# Mutating a nanobody against a Clostridium guanylate cyclase domain-containing protein

The starting design is a 117-residue nanobody that lies across a largely helical face of its target, a guanylate cyclase domain-containing protein from Clostridium.

Target sequence: MKNYTALIIDLKRSRSYSVEDRNSIQNFIITVIEELNEVFSGSLAKNVEFSGGDEVQGLFLTPEAAYLYFRMFCMLIFPVEIRAGIGVGEWL

Starting nanobody: DVQLVESGGGVVQPGGSLRLSCVASGYDINFPFMGWYRQAPGKEREKVAHILYDIPADYADSAKGRFTISRDESKNTVYLQMNSLRPEDTAAYYCRATDIYRGVRYWGQGTLVTVSS

This is the structural model for those sequences.
Amino acid sequence: MKNYTALIIDLKRSRSYSVEDRNSIQNFIITVIEELNEVFSGSLAKNVEFSGGDEVQGLFLTPEAAYLYFRMFCMLIFPVEIRAGIGVGEWL
Amino acid sequence: DVQLVESGGGVVQPGGSLRLSCVASGYDINFPFMGWYRQAPGKEREKVAHILYDIPADYADSAKGRFTISRDESKNTVYLQMNSLRPEDTAAYYCRATDIYRGVRYWGQGTLVTVSS
Repeated sequence: MKNYTALIIDLKRSRSYSVEDRNSIQNFIITVIEELNEVFSGSLAKNVEFSGGDEVQGLFLTPEAAYLYFRMFCMLIFPVEIRAGIGVGEWL
Repeated sequence: DVQLVESGGGVVQPGGSLRLSCVASGYDINFPFMGWYRQAPGKEREKVAHILYDIPADYADSAKGRFTISRDESKNTVYLQMNSLRPEDTAAYYCRATDIYRGVRYWGQGTLVTVSS
């Protein structure tokens, strides 16, 4: 039995954004995720990545690492809005 | 015009120590992510250590327990303290900084570290 902590974030987006603006925001977020994944690599069971659409998710070895990643992610992507926030739980 | 300037490389004996420095300069720079990479002859560039603001650093397995990444209070200078150096650590060491807003990664020119008897 393995206890992991999932980080699941729903990124808000506006339909008023142009295609170019949405692509730029996505590229920005991808850059942040790539850099954070390098820093947190010892704490990740599964790298944080887009899972489809506006959702980002990853698996962490501890709740503390997931929370810290989430806080840093939110701070770094500001003012890009998010909706759902962190989902912490067990994965089997 | 962002510039990263590494210093502190040199020739040392096995078991010796070196401290590398990387100073970032430029207009309106803010680099939350900085790190050290290295490239040995005939090899691809590989991560050595990475730092994000006050978040604990991460290290390649080969560096753990021997190398320490740190950052000064201004956050524009990163250091790599390398202890217990081995011949396998011989490489050009490069500093990287990431501008997350532009999606651009900057590299220094490199500083050469040679570990040999």

Numbering is sequential along each chain and follows no antibody scheme. The nanobody's Pro32 and Phe33 in CDR1, Leu52 and Tyr53 in CDR2, and Ile100 in CDR3 gather around target Leu76, part of a hydrophobic surface that includes Phe28, Val39 and Met72. Alongside runs an acidic strip of target Glu34, Glu35 and Glu38, met by CDR3 residues Arg96, Thr98 and Arg105 and by framework Tyr37.

All structures and effects on binding here come from computation, not measurement. Each trial mutates the current lead, the best design so far, and is compared with it.

## Trial 1: R96Q

Predicted affinity for the R96Q variant goes down. Arg96 in CDR3 forms salt bridges with target Glu35 and Glu38, whereas the shorter, neutral glutamine finds no lasting partner. The binder's Arg105 switches from Glu34 to Glu38, which apparently cannot make up for the missing charge. Arg96 stays.

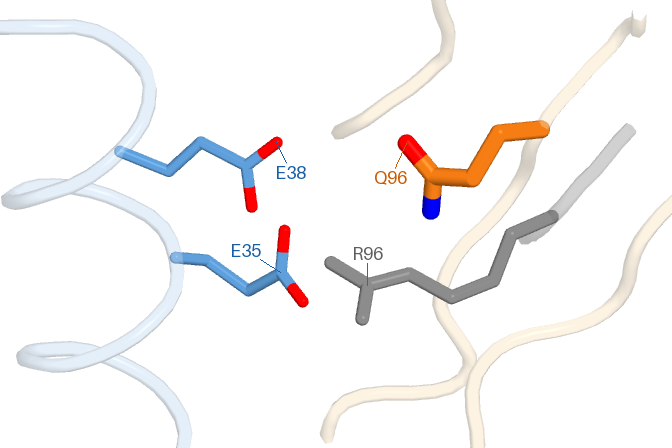
R96Q beside target Glu35 and Glu38, with the old side chain in gray, the new one in orange and target residues in blue. Dashes in these pictures mark polar contacts in a single prediction; the discussion ignores those that don't recur across predictions.

## Trial 2: T98H

With T98H, the modelled association deteriorates. Histidine preserves this CDR3 position's hydrogen bond and packing with target Glu35, but its neighbours suffer: Ile100 leaves target Thr31 and Val32, and Arg105 loses Glu34. The larger ring probably crowds the loop, and the threonine is kept.

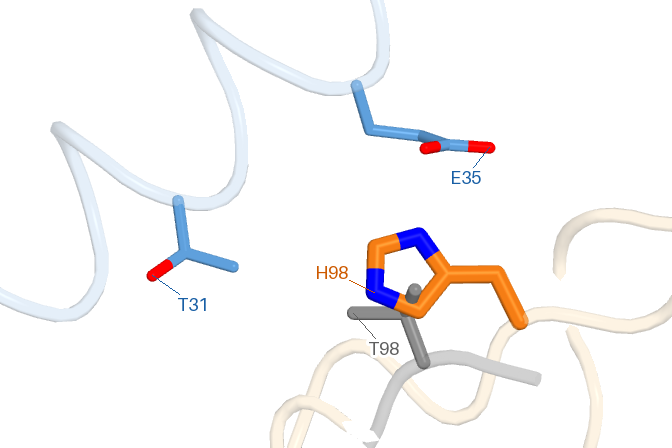
T98H with target Thr31 and Glu35.

## Trial 3: L52I/I100E/Y101E

The L52I/I100E/Y101E variant is predicted to bind about as well as the current lead. In CDR2, Ile52 adds target Val39 to its contacts with Met72 and Leu76. Both CDR3 glutamates still lie against target Phe28, presumably through their methylene groups, although position 100 gives up Leu76. Binder Phe33 trades target Val39 for Val32, and binder Lys47 loses its hydrogen bond to Ser41. Gains and losses may cancel, and none of the mutations is kept.

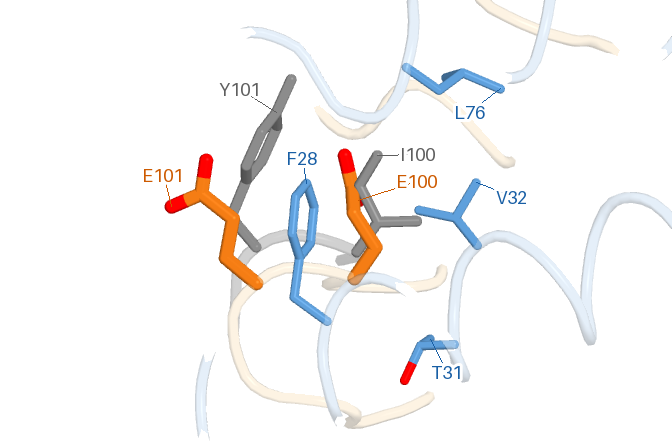
I100E and Y101E with target Phe28, Thr31, Val32 and Leu76.

## Trial 4: F33Y

The computed effect of F33Y on binding is strongly negative. Phe33 in CDR1 nestles among target Glu35, Leu36, Val39 and Leu76, and with tyrosine the nanobody can no longer be placed reliably. My reading is that this mostly nonpolar pocket has little room for a hydroxyl, which is also costly to take out of water. The lead is unchanged.

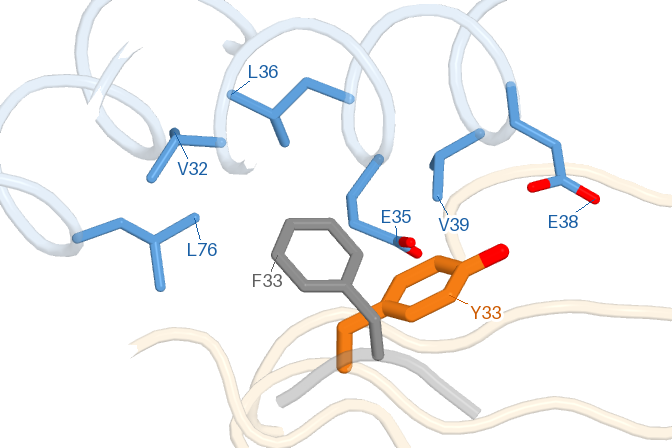
F33Y among target Val32, Glu35, Leu36, Glu38, Val39 and Leu76.

## Trial 5: D58N

Introducing D58N increases the binder's predicted affinity. Asp58 in CDR2 simply rests against target Val39. Asparagine keeps that contact and adds hydrogen bonds to Ser41 and the backbone of Glu38 and Val39, while framework Lys47 releases the Glu38 backbone. An amide can donate hydrogen bonds to backbone carbonyls where a carboxylate cannot, which likely explains the gain. D58N is carried forward.

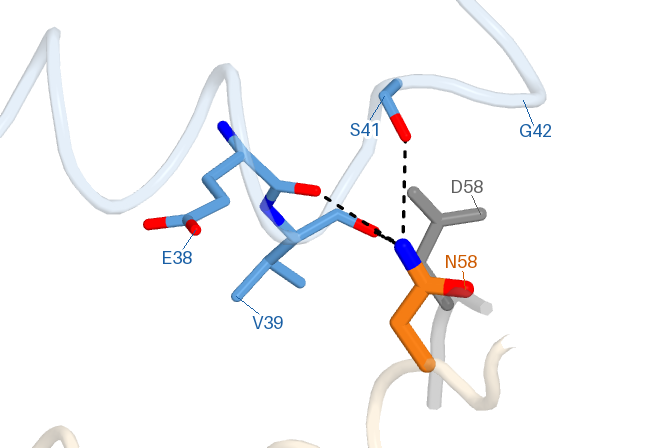
D58N with target Glu38, Val39, Ser41 and Gly42.

## Trial 6: F33N

Relative to the current lead, F33N greatly weakens the predicted association, and no trustworthy binding arrangement emerges. A small polar amide presumably cannot fill the space that the phenyl ring occupies between target Leu36, Val39 and Leu76. Phe33 stays.

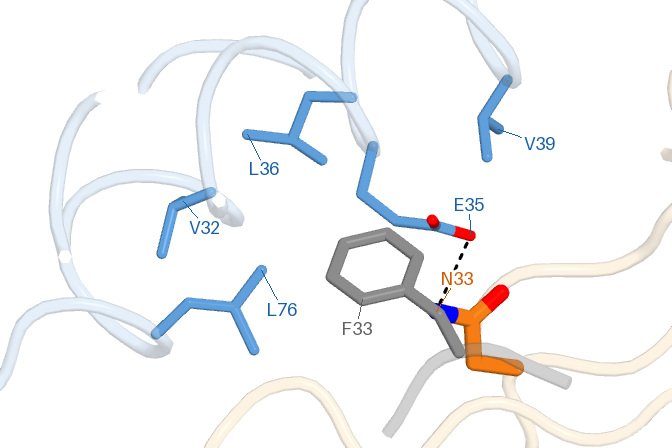
F33N among target Val32, Glu35, Leu36, Val39 and Leu76.

## Trial 7: P32E

Predicted affinity for the P32E variant falls sharply. Pro32 in CDR1 sits against target Leu76, but glutamate makes no stable contact. Binder Tyr53 gains target Met72, while Asn58 loses its bond to the Glu38 backbone. The likely costs are a charge beside a hydrophobic surface and a less constrained backbone just before Phe33. The proline is retained.

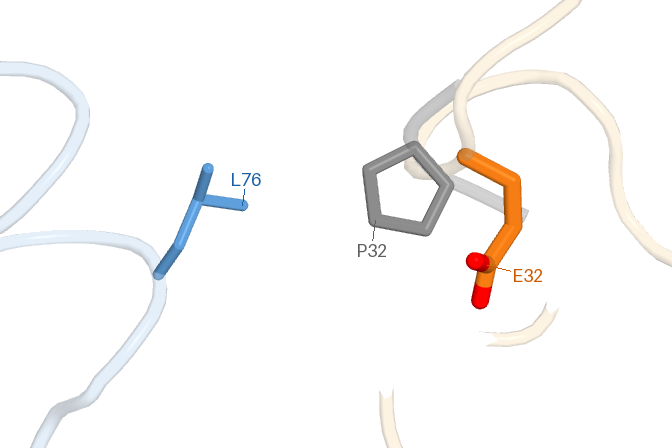
P32E beside target Leu76.

## Trial 8: F31L

With F31L, binding seems to deteriorate in the model. Neither side chain at this CDR1 position engages the target steadily, and the only contact change is that binder Lys47 regains the backbone of target Glu38. The contacts do not explain the loss, though the ring might support the loop's shape. Phe31 stays.

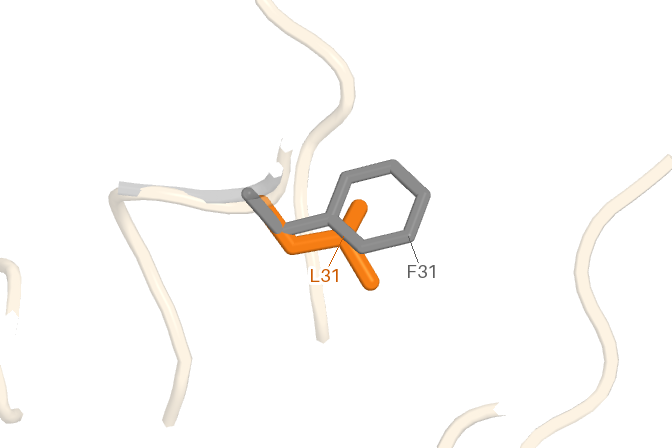
F31L, with no target residue near enough to be drawn.

## Trial 9: R96G/T98S/G103L

The R96G/T98S/G103L variant is expected to be a much weaker binder than the current lead, and it yields no dependable model of the complex. All three positions are in CDR3. Glycine cannot reproduce the Arg96 salt bridges, serine trims a side chain that lies against target Glu35, and leucine adds bulk where Gly103 only grazes target Thr31. Their effects cannot be separated, and the set is dropped.

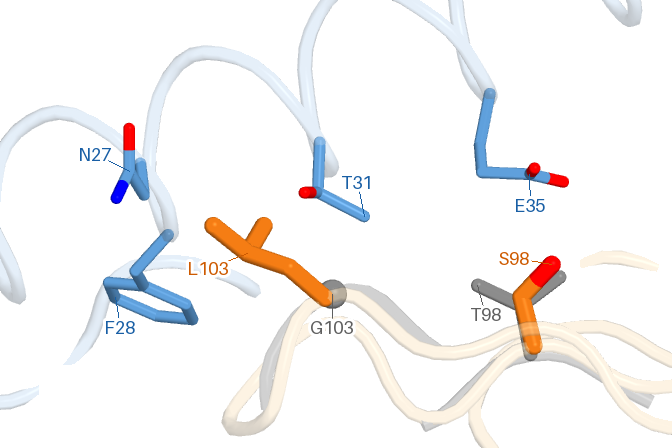
T98S and G103L, laid onto the earlier design's pose, with target Asn27, Phe28, Thr31 and Glu35.

## Trial 10: A57I/R96S/R105H

Computed against the current lead, A57I/R96S/R105H is strongly unfavorable for binding, and the nanobody's placement is again uncertain. Both CDR3 arginines facing the target's acidic strip are gone, and neither serine nor a mostly neutral histidine replaces their charge. That seems a sufficient cause, but isoleucine could also crowd the spot where CDR2 Ala57 meets target Val39. The lead stands.

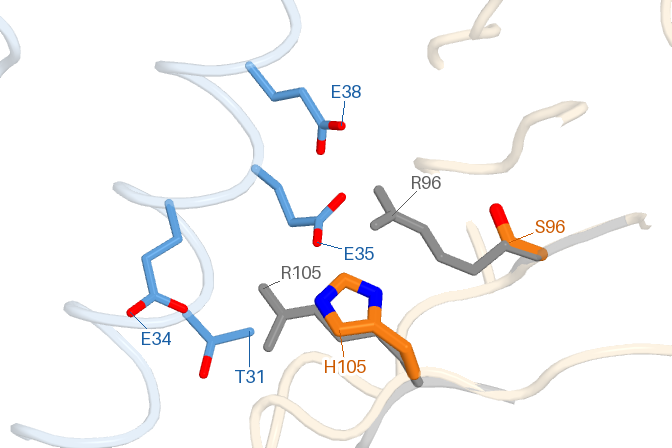
R105H and R96S, laid onto the earlier design's pose, with target Thr31, Glu34, Glu35 and Glu38.

## Trial 11: F33L/Y101V/R105K

Introducing F33L/Y101V/R105K lowers predicted affinity. Leu33 keeps only Glu35 from the target pocket, Val101 no longer reaches target Phe28, and Lys105 merely brushes Glu35, with the arginine's salt bridges gone. CDR2 picks up contacts with target Met72 and Met75 but sheds others with Glu38 and Leu76. Each replacement is smaller, so lost reach is a plausible common cause, though none is tested alone. All are discarded.

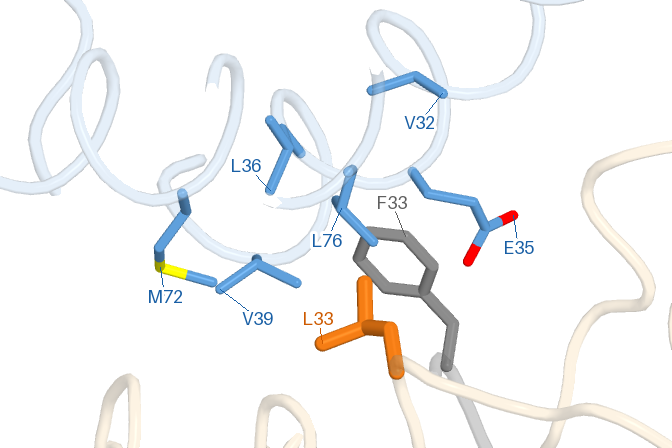
F33L among target Val32, Glu35, Leu36, Val39, Met72 and Leu76.

## Trial 12: F33K

Relative to the current lead, F33K severely weakens the computed association, leaving no convincing placement on the target. Despite the nearby target glutamates, lysine would probably have to bury its charge among nonpolar side chains while filling the pocket poorly. The phenylalanine remains.

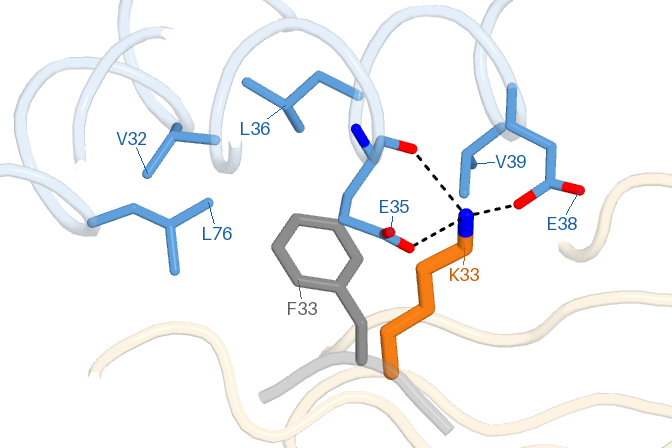
F33K among target Val32, Glu35, Leu36, Glu38, Val39 and Leu76.

## Trial 13: I55L/D99E/Y101R

Predicted affinity for the I55L/D99E/Y101R variant goes up. In CDR2, Leu55 reaches target Met72, where isoleucine had no consistent contact. In CDR3, Arg101 still lies against target Phe28 and adds a hydrogen bond to the backbone of Phe78, a job suited to a long side chain with a donor at its tip. Glu99, like the aspartate before it, has no settled target partner.

Elsewhere, binder His50 gains packing and a hydrogen bond with target Glu35, and Ile100 recovers Leu76, while Asn58 loses the Glu38 backbone. No single mutation can take the credit, and all three pass into the current lead.

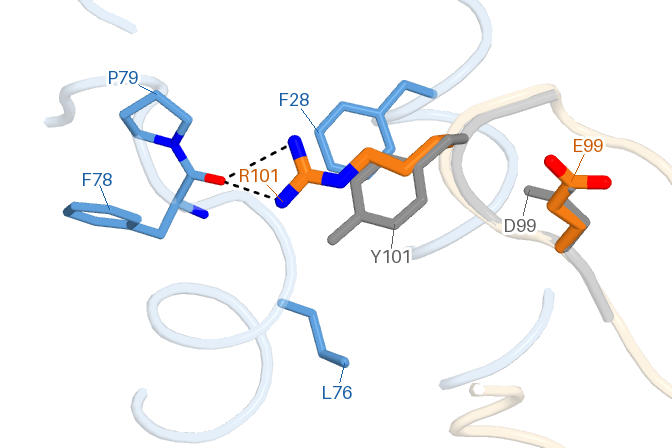
Y101R and D99E with target Phe28, Leu76, Phe78 and Pro79.

## Trial 14: L52I

With L52I alone, the modelled association deteriorates sharply. In this lead, Leu52 touches target Val39, Met72 and Leu76, and isoleucine loses Leu76. Binder Phe33 also leaves Val39 and His50 leaves Glu35, although Asn58 gains a bond to the Val39 backbone. Branching closer to the main chain may disturb the packing here. In trial 3, however, Ile52 keeps Leu76 and the variant holds level, so the penalty appears to depend on the surrounding sequence. Leu52 stays.

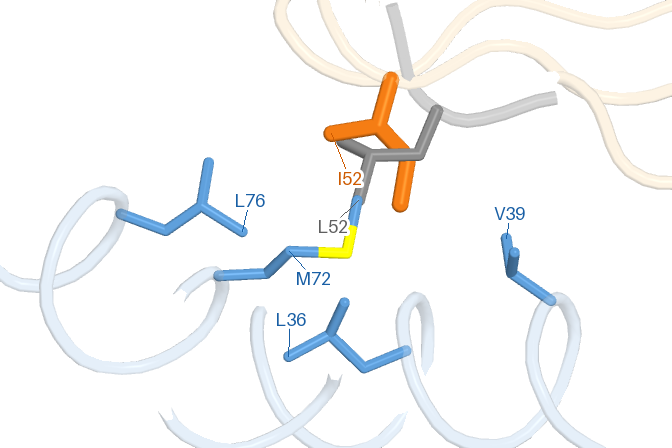
L52I with target Leu36, Val39, Met72 and Leu76.

## Trial 15: P56L

The P56L variant is predicted to be a stronger binder than the current lead. Pro56 in CDR2 only skims target Val39, whereas leucine settles against Val39, Phe40, Leu68 and Met72. Neighbouring Leu55 gives up Met72, but covering more of this hydrophobic patch seems to outweigh that loss. P56L is carried forward.

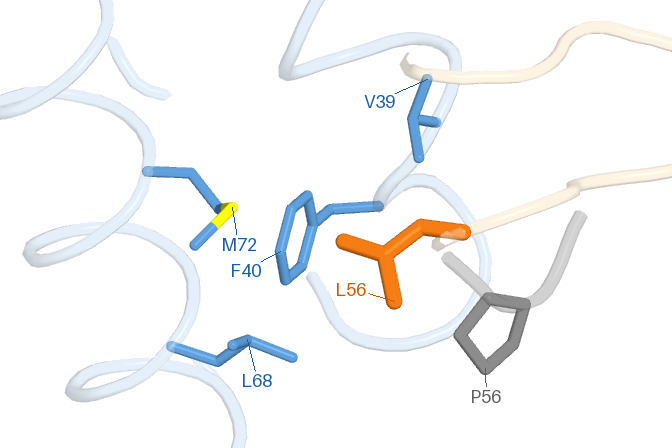
P56L with target Val39, Phe40, Leu68 and Met72.

## Trial 16: I100L

The computed outcome of I100L is essentially flat for binding. Leucine at this CDR3 position keeps target Phe28, Thr31 and Val32 and loses Leu76. Glutamate does the same in trial 3, suggesting that this particular contact with Leu76 contributes little. The lead keeps Ile100.

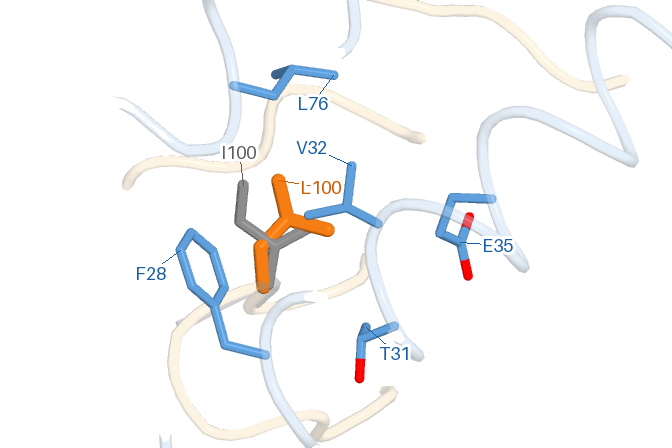
I100L with target Phe28, Thr31, Val32, Glu35 and Leu76.

## Trial 17: N58S

Relative to the current lead, N58S leaves the predicted association about the same. Serine stays against target Val39 and exchanges the hydrogen bond to Ser41 for one to the Glu38 backbone. Either small, neutral donor appears to serve at this CDR2 position, and Asn58 is retained.

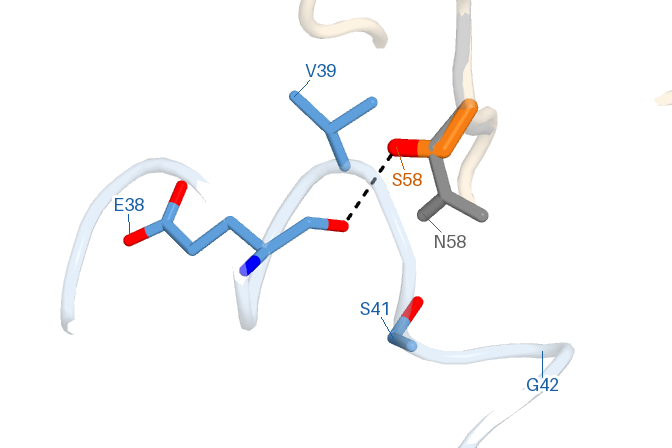
N58S with target Glu38, Val39, Ser41 and Gly42.

## The final design: I55L/P56L/D58N/D99E/Y101R

The best design overall is the lead from trial 15. It is predicted to bind far better than the starting nanobody, and its interface is modelled with confidence.

Final sequence: DVQLVESGGGVVQPGGSLRLSCVASGYDINFPFMGWYRQAPGKEREKVAHILYDLLANYADSAKGRFTISRDESKNTVYLQMNSLRPEDTAAYYCRATEIRRGVRYWGQGTLVTVSS

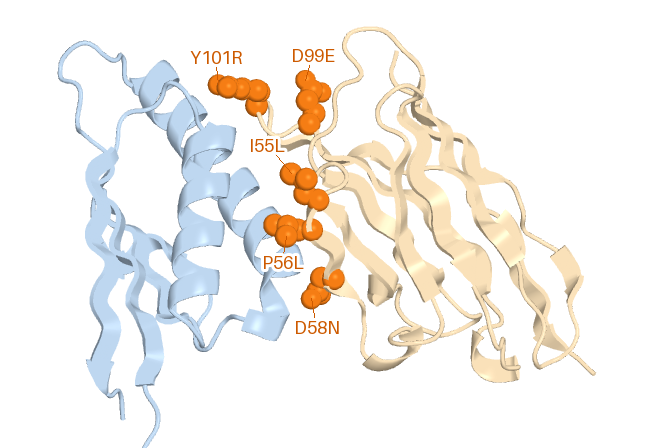
The whole final complex, with the target in pale blue, the binder in pale orange and side chains that differ from the start as orange spheres.

## What this target wants from a binder

The predictions favor closely fitted nonpolar side chains around target Val39, Met72 and Leu76. On the binder, that means Phe33 in the pocket, Pro32 and Leu52 against Leu76, and Leu56 extending toward Phe40 and Leu68. Along the target's acidic strip they favor Arg96 and a compact Thr98, and probably Arg105, which is changed only in combination.

At the edges, they favor a neutral hydrogen-bond donor, asparagine or serine, at binder position 58. Position 100 is fairly tolerant, and Arg101 can reach the target backbone, though its predicted benefit is seen only together with Leu55 and Glu99.

They argue against polar or charged replacements for Phe33, even tyrosine, and against glutamate at 32, a bulky ring at 98, or less positive charge opposite the target glutamates. Conservative swaps also need care, since F31L away from the contact surface and L52I within it can both cost predicted affinity.